The target was a bacterial SET domain-containing protein.

Target sequence: MGLTDSVESNFGPNGGAIKAAQRISKGTSVFKINGTLVNTPDKYTIQIGEQAHILPDGQLWGFLNHSCDPNCRIVFKNWSLVTTRTILKNEELTFNYLTTEWELAAPFLCGCGAEACLGLIKGLKHLSESQQESLEPHCSPYLAARLRQLETRKMPGISEPRTNP

Starting binder sequence: GLLKEFDEKLDELKDDKDFVKWIKKNKKLKAFEFFSLFYEFVDEQGISPTSPRVKKMESVVILAANMN

The predicted pose of the binder on its target:
């Protein structure tokens, strides 16, 4: 069921990348994003919670690069990387890191070339309110919770529900 | 090991009955299913995702996920 054989790692001056080994149809699940959970992020981890990050542990998904106009998204129901358009042989697979990362461990200047490129990629926290709202439907459950918390703070008089003794 | 640490940290939260019920229901899930459901639980409970309470719960979830 997995299509790991349809992709391959490729290494260049800027590190690794994942490229399609053959044409991949839109809506195809390519990877499960799984691995050991650690408390401290690095440039290879994917954030899943406030203090929880997934190590790729040498798995191919650790080489996925960012794009502000990506051809993949993580579907968080089952944490699968799914293509959002047809991907041609040798085309790089990318997703938007700001759909998982509140603060990047290693910020970088994006060279994806998209018209709406975000420039310096630092994490969802550092985007404008409008940019955050635009990304929210595609964000992890953790990031969605963080954004809802921010929205509540901007509307005084709506108190946080009490759940502590 | 991990099981002993899990038991100890869960015991620290034994008075949080909604979480204890939730973790027992979900303890055999793989990490990714676990965390999707965990942040749904946090949202349903109306708890801040950055609160010390959520961080303690998350520590237990991390241990459970790494054991599976």
């Amino acid at each position: 069921m997995g299509l790991t054989d349809s992709v391959e790692s490729n290494f260049g001056p800027n590190g690794g990348a994942i490229k399609a080994a053959q044409r991949i149809s839109k809506g195809t699940s390519v990877f499960k994003i799984n691995g050991t959970l650690v408390n401290t992020p690095d440039k290879y981890t994917i954030q899943i919670g406030e203090q929880a990050h997934i190590l790729p542990d040498g798995q191919l998904w650790g080489f996925l690069n960012h794009s502000c106009d990506p051809n993949c998204r993580i579907v968080f129901k089952n944490w699968s990387l799914v293509t959002t358009r047809t991907i041609l042989k040798n085309e790089e697979l990318t997703f938007n890191y700001l759909t998982t990362e509140w603060e990047l461990a290693a910020p970088f200047l994006c060279g994806c070339g998209a018209e709406a490129c975000l420039g310096l990629i630092k994490g969802l926290k550092h985007l404008s309110e409008s940019q955050q709202e635009s990304l929210e439907p595609h964000c992890s459950p953790y990031l969605a919770a963080r954004l809802r918390q921010l929205e509540t703070r901007k509307m005084p008089g709506i108190s946080e529900p009490r759940t502590n003794p | 090991g991990l099981l002993k640490e899990f038991d100890e940290k869960l015991d620290e939260l034994k008075d949080d009955k909604d979480f204890v019920k939730w973790i027992k229901k979900n303890k055999k899930l793989k990490a990714f299913e676990f965390f999707s459901l965990f942040y749904e639980f946090v949202d349903e409970q109306g708890i801040s995702p950055t609160s010390p309470r959520v961080k303690k719960m998350e520590s237990v979830v991390i241990l459970a996920a790494n054991m599976n």

All structures and outcomes here reflect a computer model's view of the interface, not laboratory measurements.

Round 1 gave the binder tryptophan in place of both Phe35 and Ile62. Next to the reference (the best design so far, initially the starting one), this variant was predicted to bind worse. Trp35 kept the target's Leu37, Ile48 and Ala52 but lost Gly49, while Trp62 traded the target's Ala52 for Asn39. Neither mutation could be blamed separately.

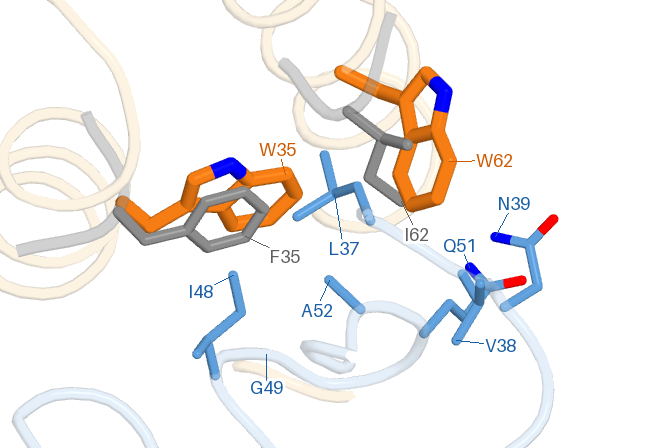
Tryptophan in place of Phe35 and Ile62 near target Leu37 and Ala52, with old side chains gray, new ones orange and target residues blue. In every panel, a dashed line is a polar contact in that particular model; only those that persist from model to model count as bonds in the text.

In round 2 the binder took on phenylalanine in place of Ile62, and its modelled engagement with the target was enhanced. Isoleucine had rested on the target's Leu37 and Ala52, whereas the ring lay along Leu37, Val38 and Asn39, perhaps covering that strand more fully. This became the reference.

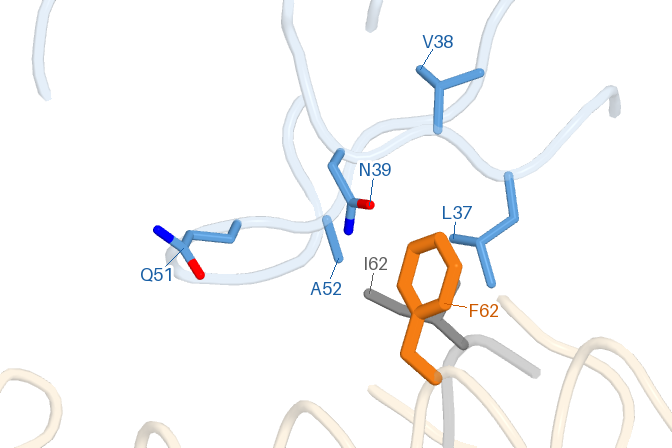
Phenylalanine in place of Ile62, with target Leu37, Val38 and Asn39.

Predicted binding after round 3, with phenylalanine in place of Ser36 and serine in place of Glu40, was reduced. Position 36 exchanged a hydrogen bond to the target's Trp79 for packing against Phe76 and Lys77, and position 40 lost a faint contact with the target's Pro141. Either change could have contributed.

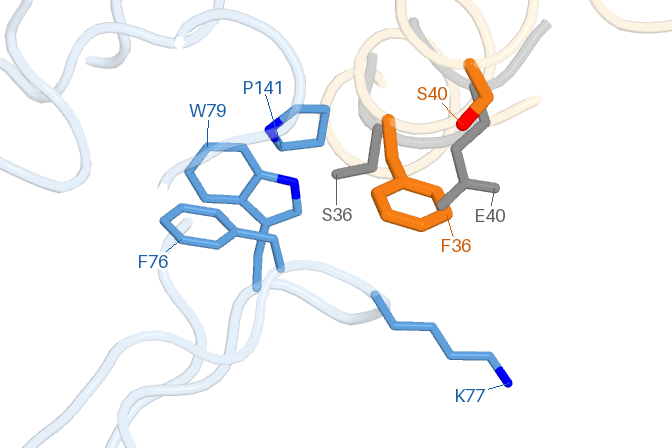
Phenylalanine in place of Ser36 and serine in place of Glu40, with target Trp79 and Pro141.

In round 4, valine in place of the binder's Glu58 decreased its computed affinity. Glutamate had hydrogen-bonded to the target backbone at Glu50 and Gln51. Valine's short, nonpolar side chain could form no such bonds and only grazed the target's Ile48 and Ala52.

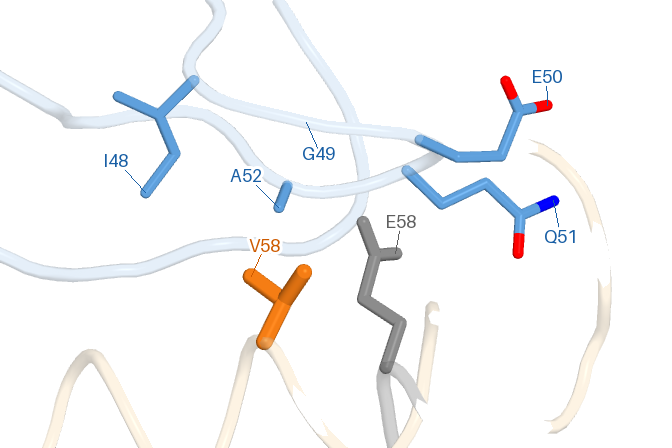
Valine in place of Glu58, with target Glu50 and Gln51.

Next to the reference, the round 5 variant, with leucine in place of Phe62, was predicted to bind worse. Leucine held the target's Leu37 but missed Val38 and Asn39, and the binder's Phe35 also came away from Leu37.

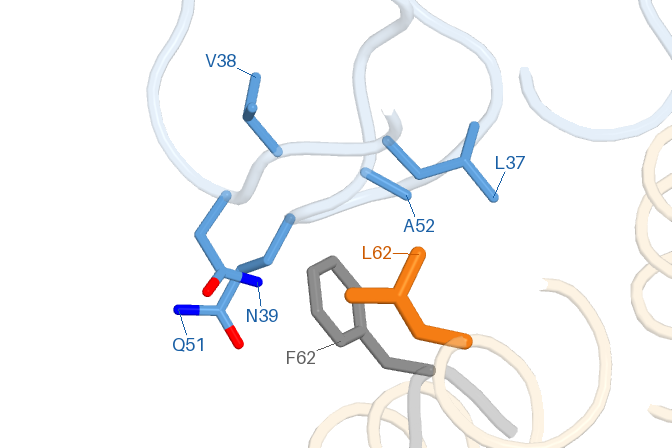
Leucine in place of Phe62, with target Leu37, Val38 and Asn39.

When the binder took on tryptophan in place of Glu58 in round 6, its modelled engagement was severely impaired. The ring met the target's Ala52, but both backbone hydrogen bonds vanished. The binder's Phe35 and Phe62 lost contacts too, suggesting that the disturbance spread.

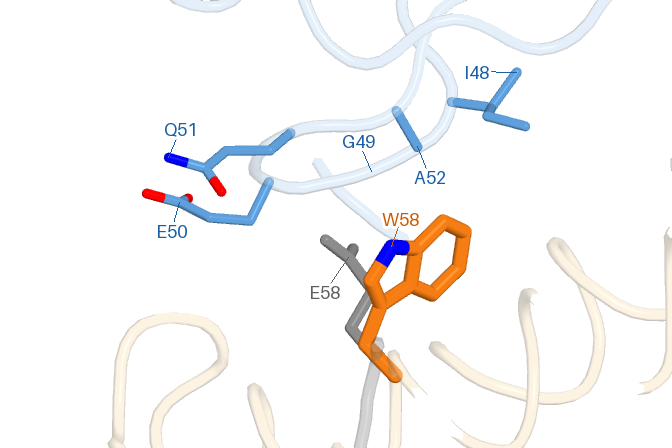
Tryptophan in place of Glu58, with target Glu50, Gln51 and Ala52.

After round 7 put leucine in place of the binder's Phe32, predicted binding was greatly improved. Phenylalanine had lain against the target's Lys32 and Trp79. Leucine kept the packing and backbone hydrogen bond with Trp79 and reached the target's Ile33, Asn34 and Ile54, so a smaller, branched side chain apparently fitted this largely hydrophobic patch better. This became the reference.

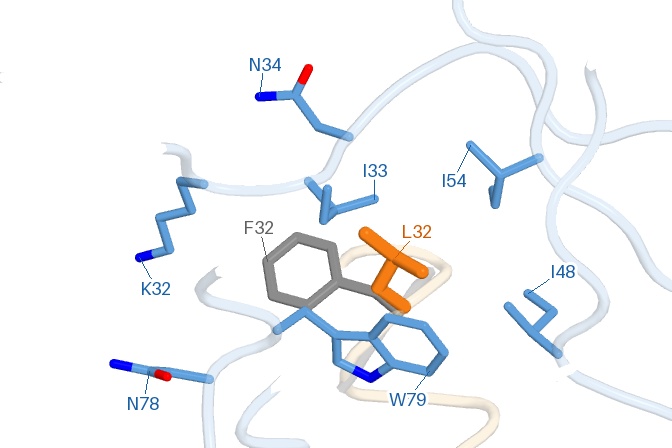
Leucine in place of Phe32, with target Ile33, Ile54 and Trp79.

In round 8, phenylalanine in place of Tyr39 and glutamine in place of Glu58 together decreased the binder's computed affinity. Phe39 packed as before but lacked the hydroxyl to bond with the backbone of the target's Glu50. Gln58 kept its own bond there but lost the one to the target's Gln51. The two costs could not be separated.

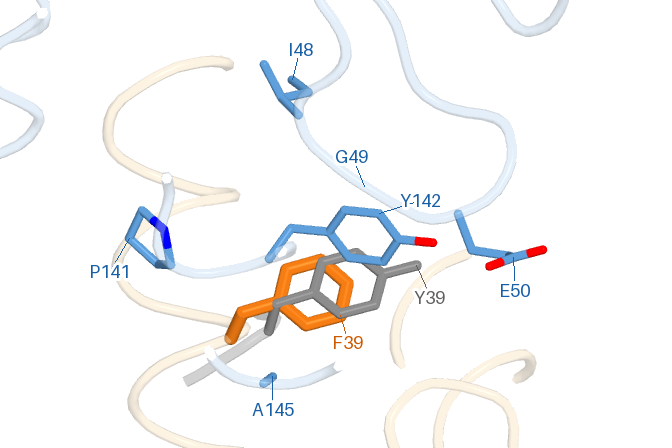
Phenylalanine in place of Tyr39, with target Glu50, Pro141 and Tyr142.

Round 9 placed aspartate in place of Phe35 and glutamate in place of Tyr39. Next to the reference, this binder was predicted to bind far worse. It could not be positioned reliably on the target, so its contacts were unknown. Two carboxylates were probably poor substitutes for rings that had covered nonpolar target residues such as Ile48 and Pro141.

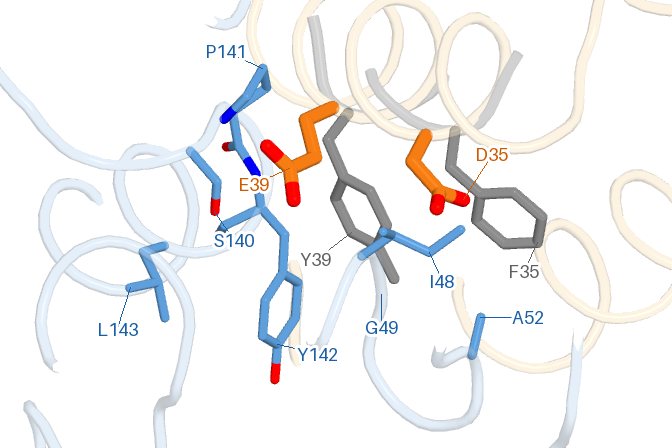
Aspartate in place of Phe35 and glutamate in place of Tyr39, laid onto the earlier pose beside target Ile48, Pro141 and Tyr142.

With threonine in place of Tyr39 in round 10, the binder's modelled engagement was impaired. Threonine still touched the target's Pro141 but seemed too short to reach Gly49, Tyr142 or the Glu50 backbone, despite having a hydroxyl of its own.

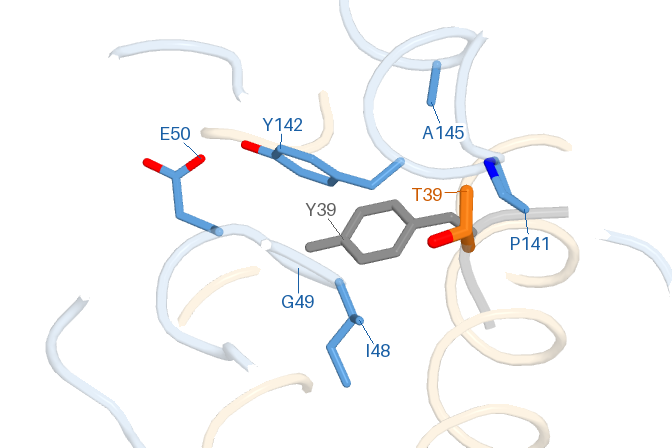
Threonine in place of Tyr39, with target Gly49, Pro141 and Tyr142.

Predicted binding after round 11, with leucine in place of the binder's Glu58, was sharply reduced. Leucine leaned on the target's Glu50 without replacing either hydrogen bond, and the binder's Phe62 lost the target's Val38 and Asn39. Similar size without polarity appeared insufficient.

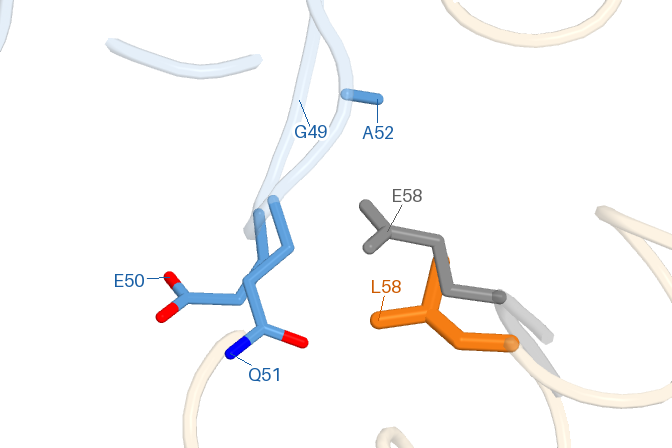
Leucine in place of Glu58, with target Glu50 and Gln51.

In round 12, tyrosine in place of Phe62 did not appreciably alter the binder's computed affinity. The ring kept the same packing and added a hydrogen bond to the backbone of the target's Asn39, a gain perhaps offset by the cost of shedding water. The reference kept phenylalanine.

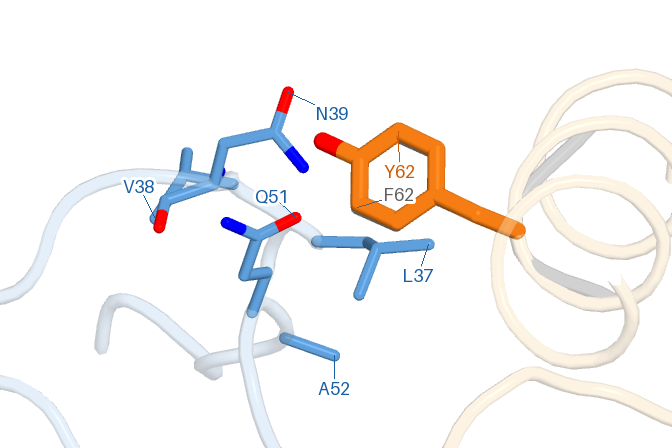
Tyrosine in place of Phe62, with target Leu37, Val38 and Asn39.

Next to the reference, the round 13 binder, with leucine in place of Phe34 and alanine in place of Val54, was predicted to bind better. Neither position touched the target steadily, before or after, and small shifts elsewhere did not explain the gain. An effect on how the binder's helices packed was possible. Both mutations entered the reference.

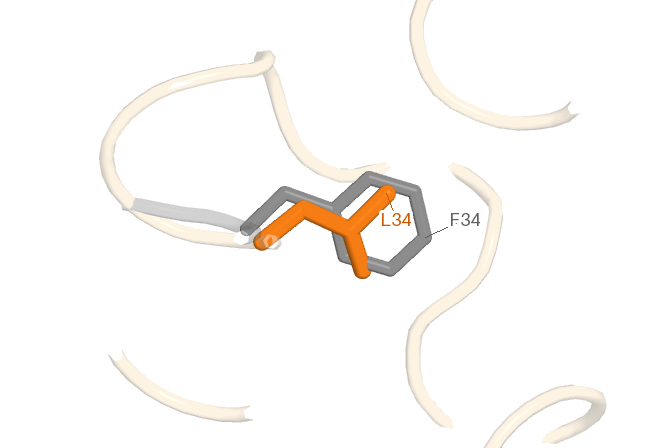
Leucine in place of Phe34, with no target residue close enough to be drawn.

In round 14 the binder took on tyrosine in place of Asp43 and histidine in place of Lys55, and its modelled engagement was roughly preserved. A salt bridge to the target's Arg148 gave way to packing, while His55 gained a hydrogen bond to the target's Glu50 and the binder's loop gained bonds to the target's Gln149. These may have balanced out, and the reference stood.

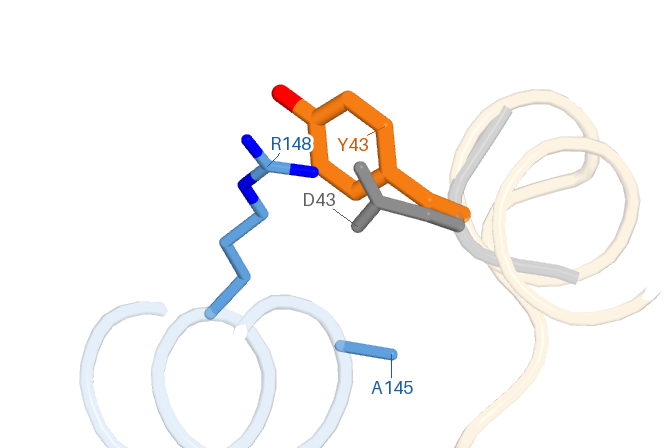
Tyrosine in place of Asp43, with target Ala145 and Arg148.

After round 15 restored isoleucine in place of the binder's Phe62, predicted binding was essentially unchanged. Isoleucine only brushed the target's Leu37 and Gln51, where the ring had packed broadly, so the contacts did not explain the tie. The advantage seen in round 2 may have depended on the surrounding sequence. Phe62 stayed.

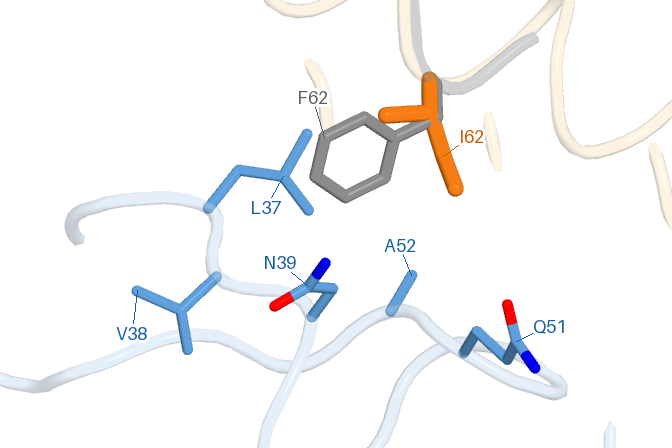
Isoleucine in place of Phe62, with target Leu37 and Gln51.

In round 16, isoleucine in place of Phe35 and glutamate in place of Ala65 greatly decreased the binder's computed affinity. Ile35 kept the target's Ile48 but lost Leu37 and Ala52, while Glu65 pressed on Leu37, which alanine had scarcely met. Lost ring packing, a charge beside a nonpolar residue, or both could have been responsible.

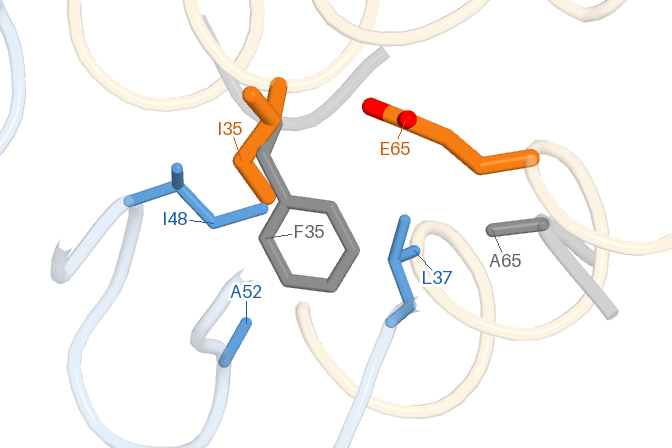
Isoleucine in place of Phe35 and glutamate in place of Ala65, with target Leu37, Ile48 and Ala52.

The round 17 binder, with glutamine in place of Lys55, was predicted to bind about as well as the reference. Lysine's packing against the target's Glu50 faded to a light touch, suggesting that it had mattered little. The mutation was not kept.

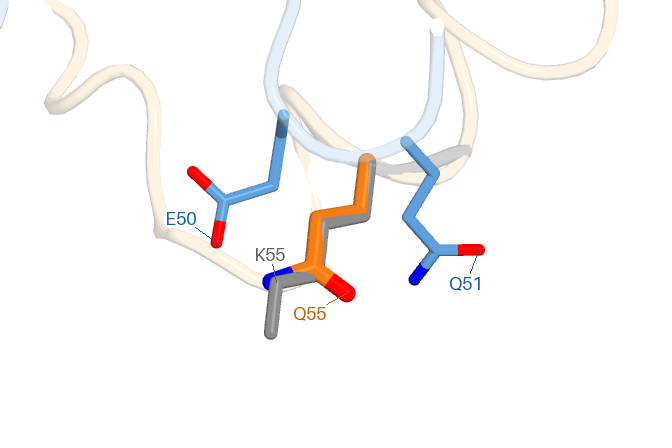
Glutamine in place of Lys55, with target Glu50 and Gln51.

When the binder took on asparagine in place of Thr50 and leucine in place of Glu58 in round 18, its modelled engagement was impaired. In the binder's loop, Asn50 lost the target's Pro165 and hardly reached Arg146. Leu58 again gave up the backbone hydrogen bonds, which, judging by round 11, could have accounted for the decline.

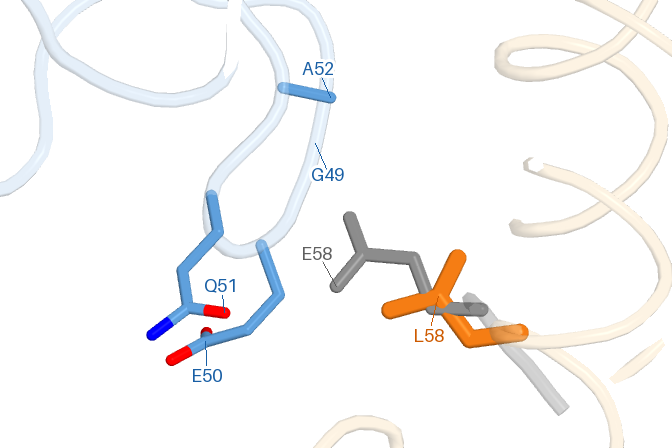
Leucine in place of Glu58, with target Gly49, Glu50 and Gln51.

Predicted binding after round 19, with phenylalanine in place of the binder's Ser36, was about unchanged. New packing against the target's Phe76 and Lys77 may have compensated for the lost bond to Trp79. This hinted that serine at position 40 had contributed to the decline in round 3, although the reference had since changed. Ser36 stayed.

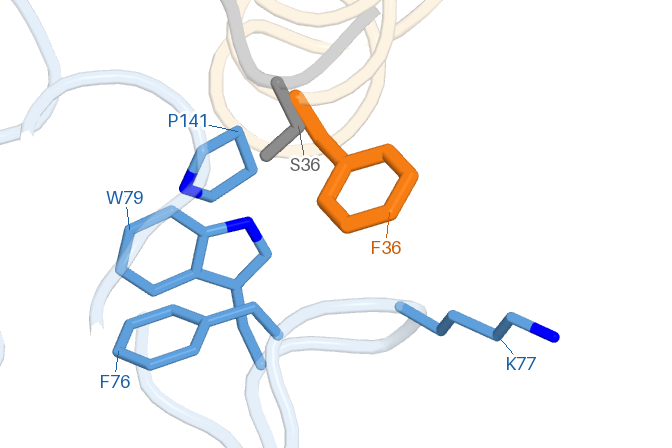
Phenylalanine in place of Ser36, with target Phe76, Lys77 and Trp79.

The best design overall was the round 13 variant, which differed from the start by Leu32, Leu34, Ala54 and Phe62. It was predicted to bind far better than the starting binder, through a confidently modelled interface.

Final binder sequence: GLLKEFDEKLDELKDDKDFVKWIKKNKKLKALELFSLFYEFVDEQGISPTSPRAKKMESVVFLAANMN

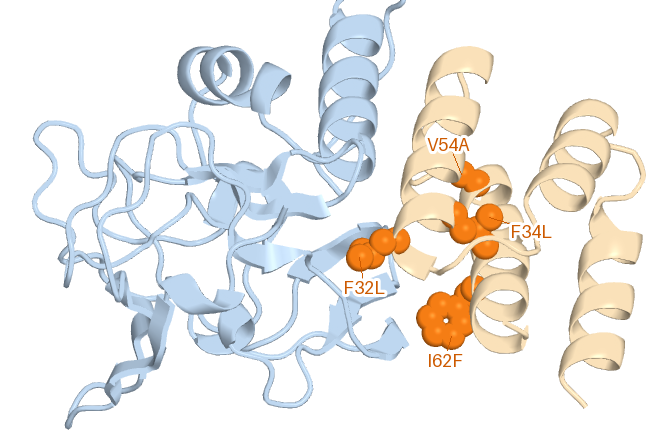
The whole final complex, with the target pale blue, the binder pale orange and side chains that differ from the start as orange spheres.

The predictions favored a binder that combined hydrophobic packing with hydrogen bonds to the target's backbone. On the binder's third helix, this meant leucine rather than phenylalanine at 32, against the target's Ile33, Ile48, Ile54 and Trp79, and phenylalanine at 35, against its Leu37, Ile48 and Ala52. Tyrosine at 39 supplied both a ring for the target's Pro141 and Tyr142 and a hydroxyl for its Glu50 backbone. On the fourth helix, the clearest preference was glutamate at 58, bonded to the target backbone at Glu50 and Gln51. Phenylalanine or tyrosine suited position 62, although isoleucine matched phenylalanine in the later reference. Away from the interface, the binder's Leu34 and Ala54 were favored as a pair.

Binder positions 36 and 55 tolerated substitution, as did 43 in the one pairing tried. The predictions argued against nonpolar residues at 58, a short side chain at 39, leucine at 62, and acidic residues at 35 and 39 together. Every variant that replaced the binder's Phe35 also fared worse, though each carried a second mutation.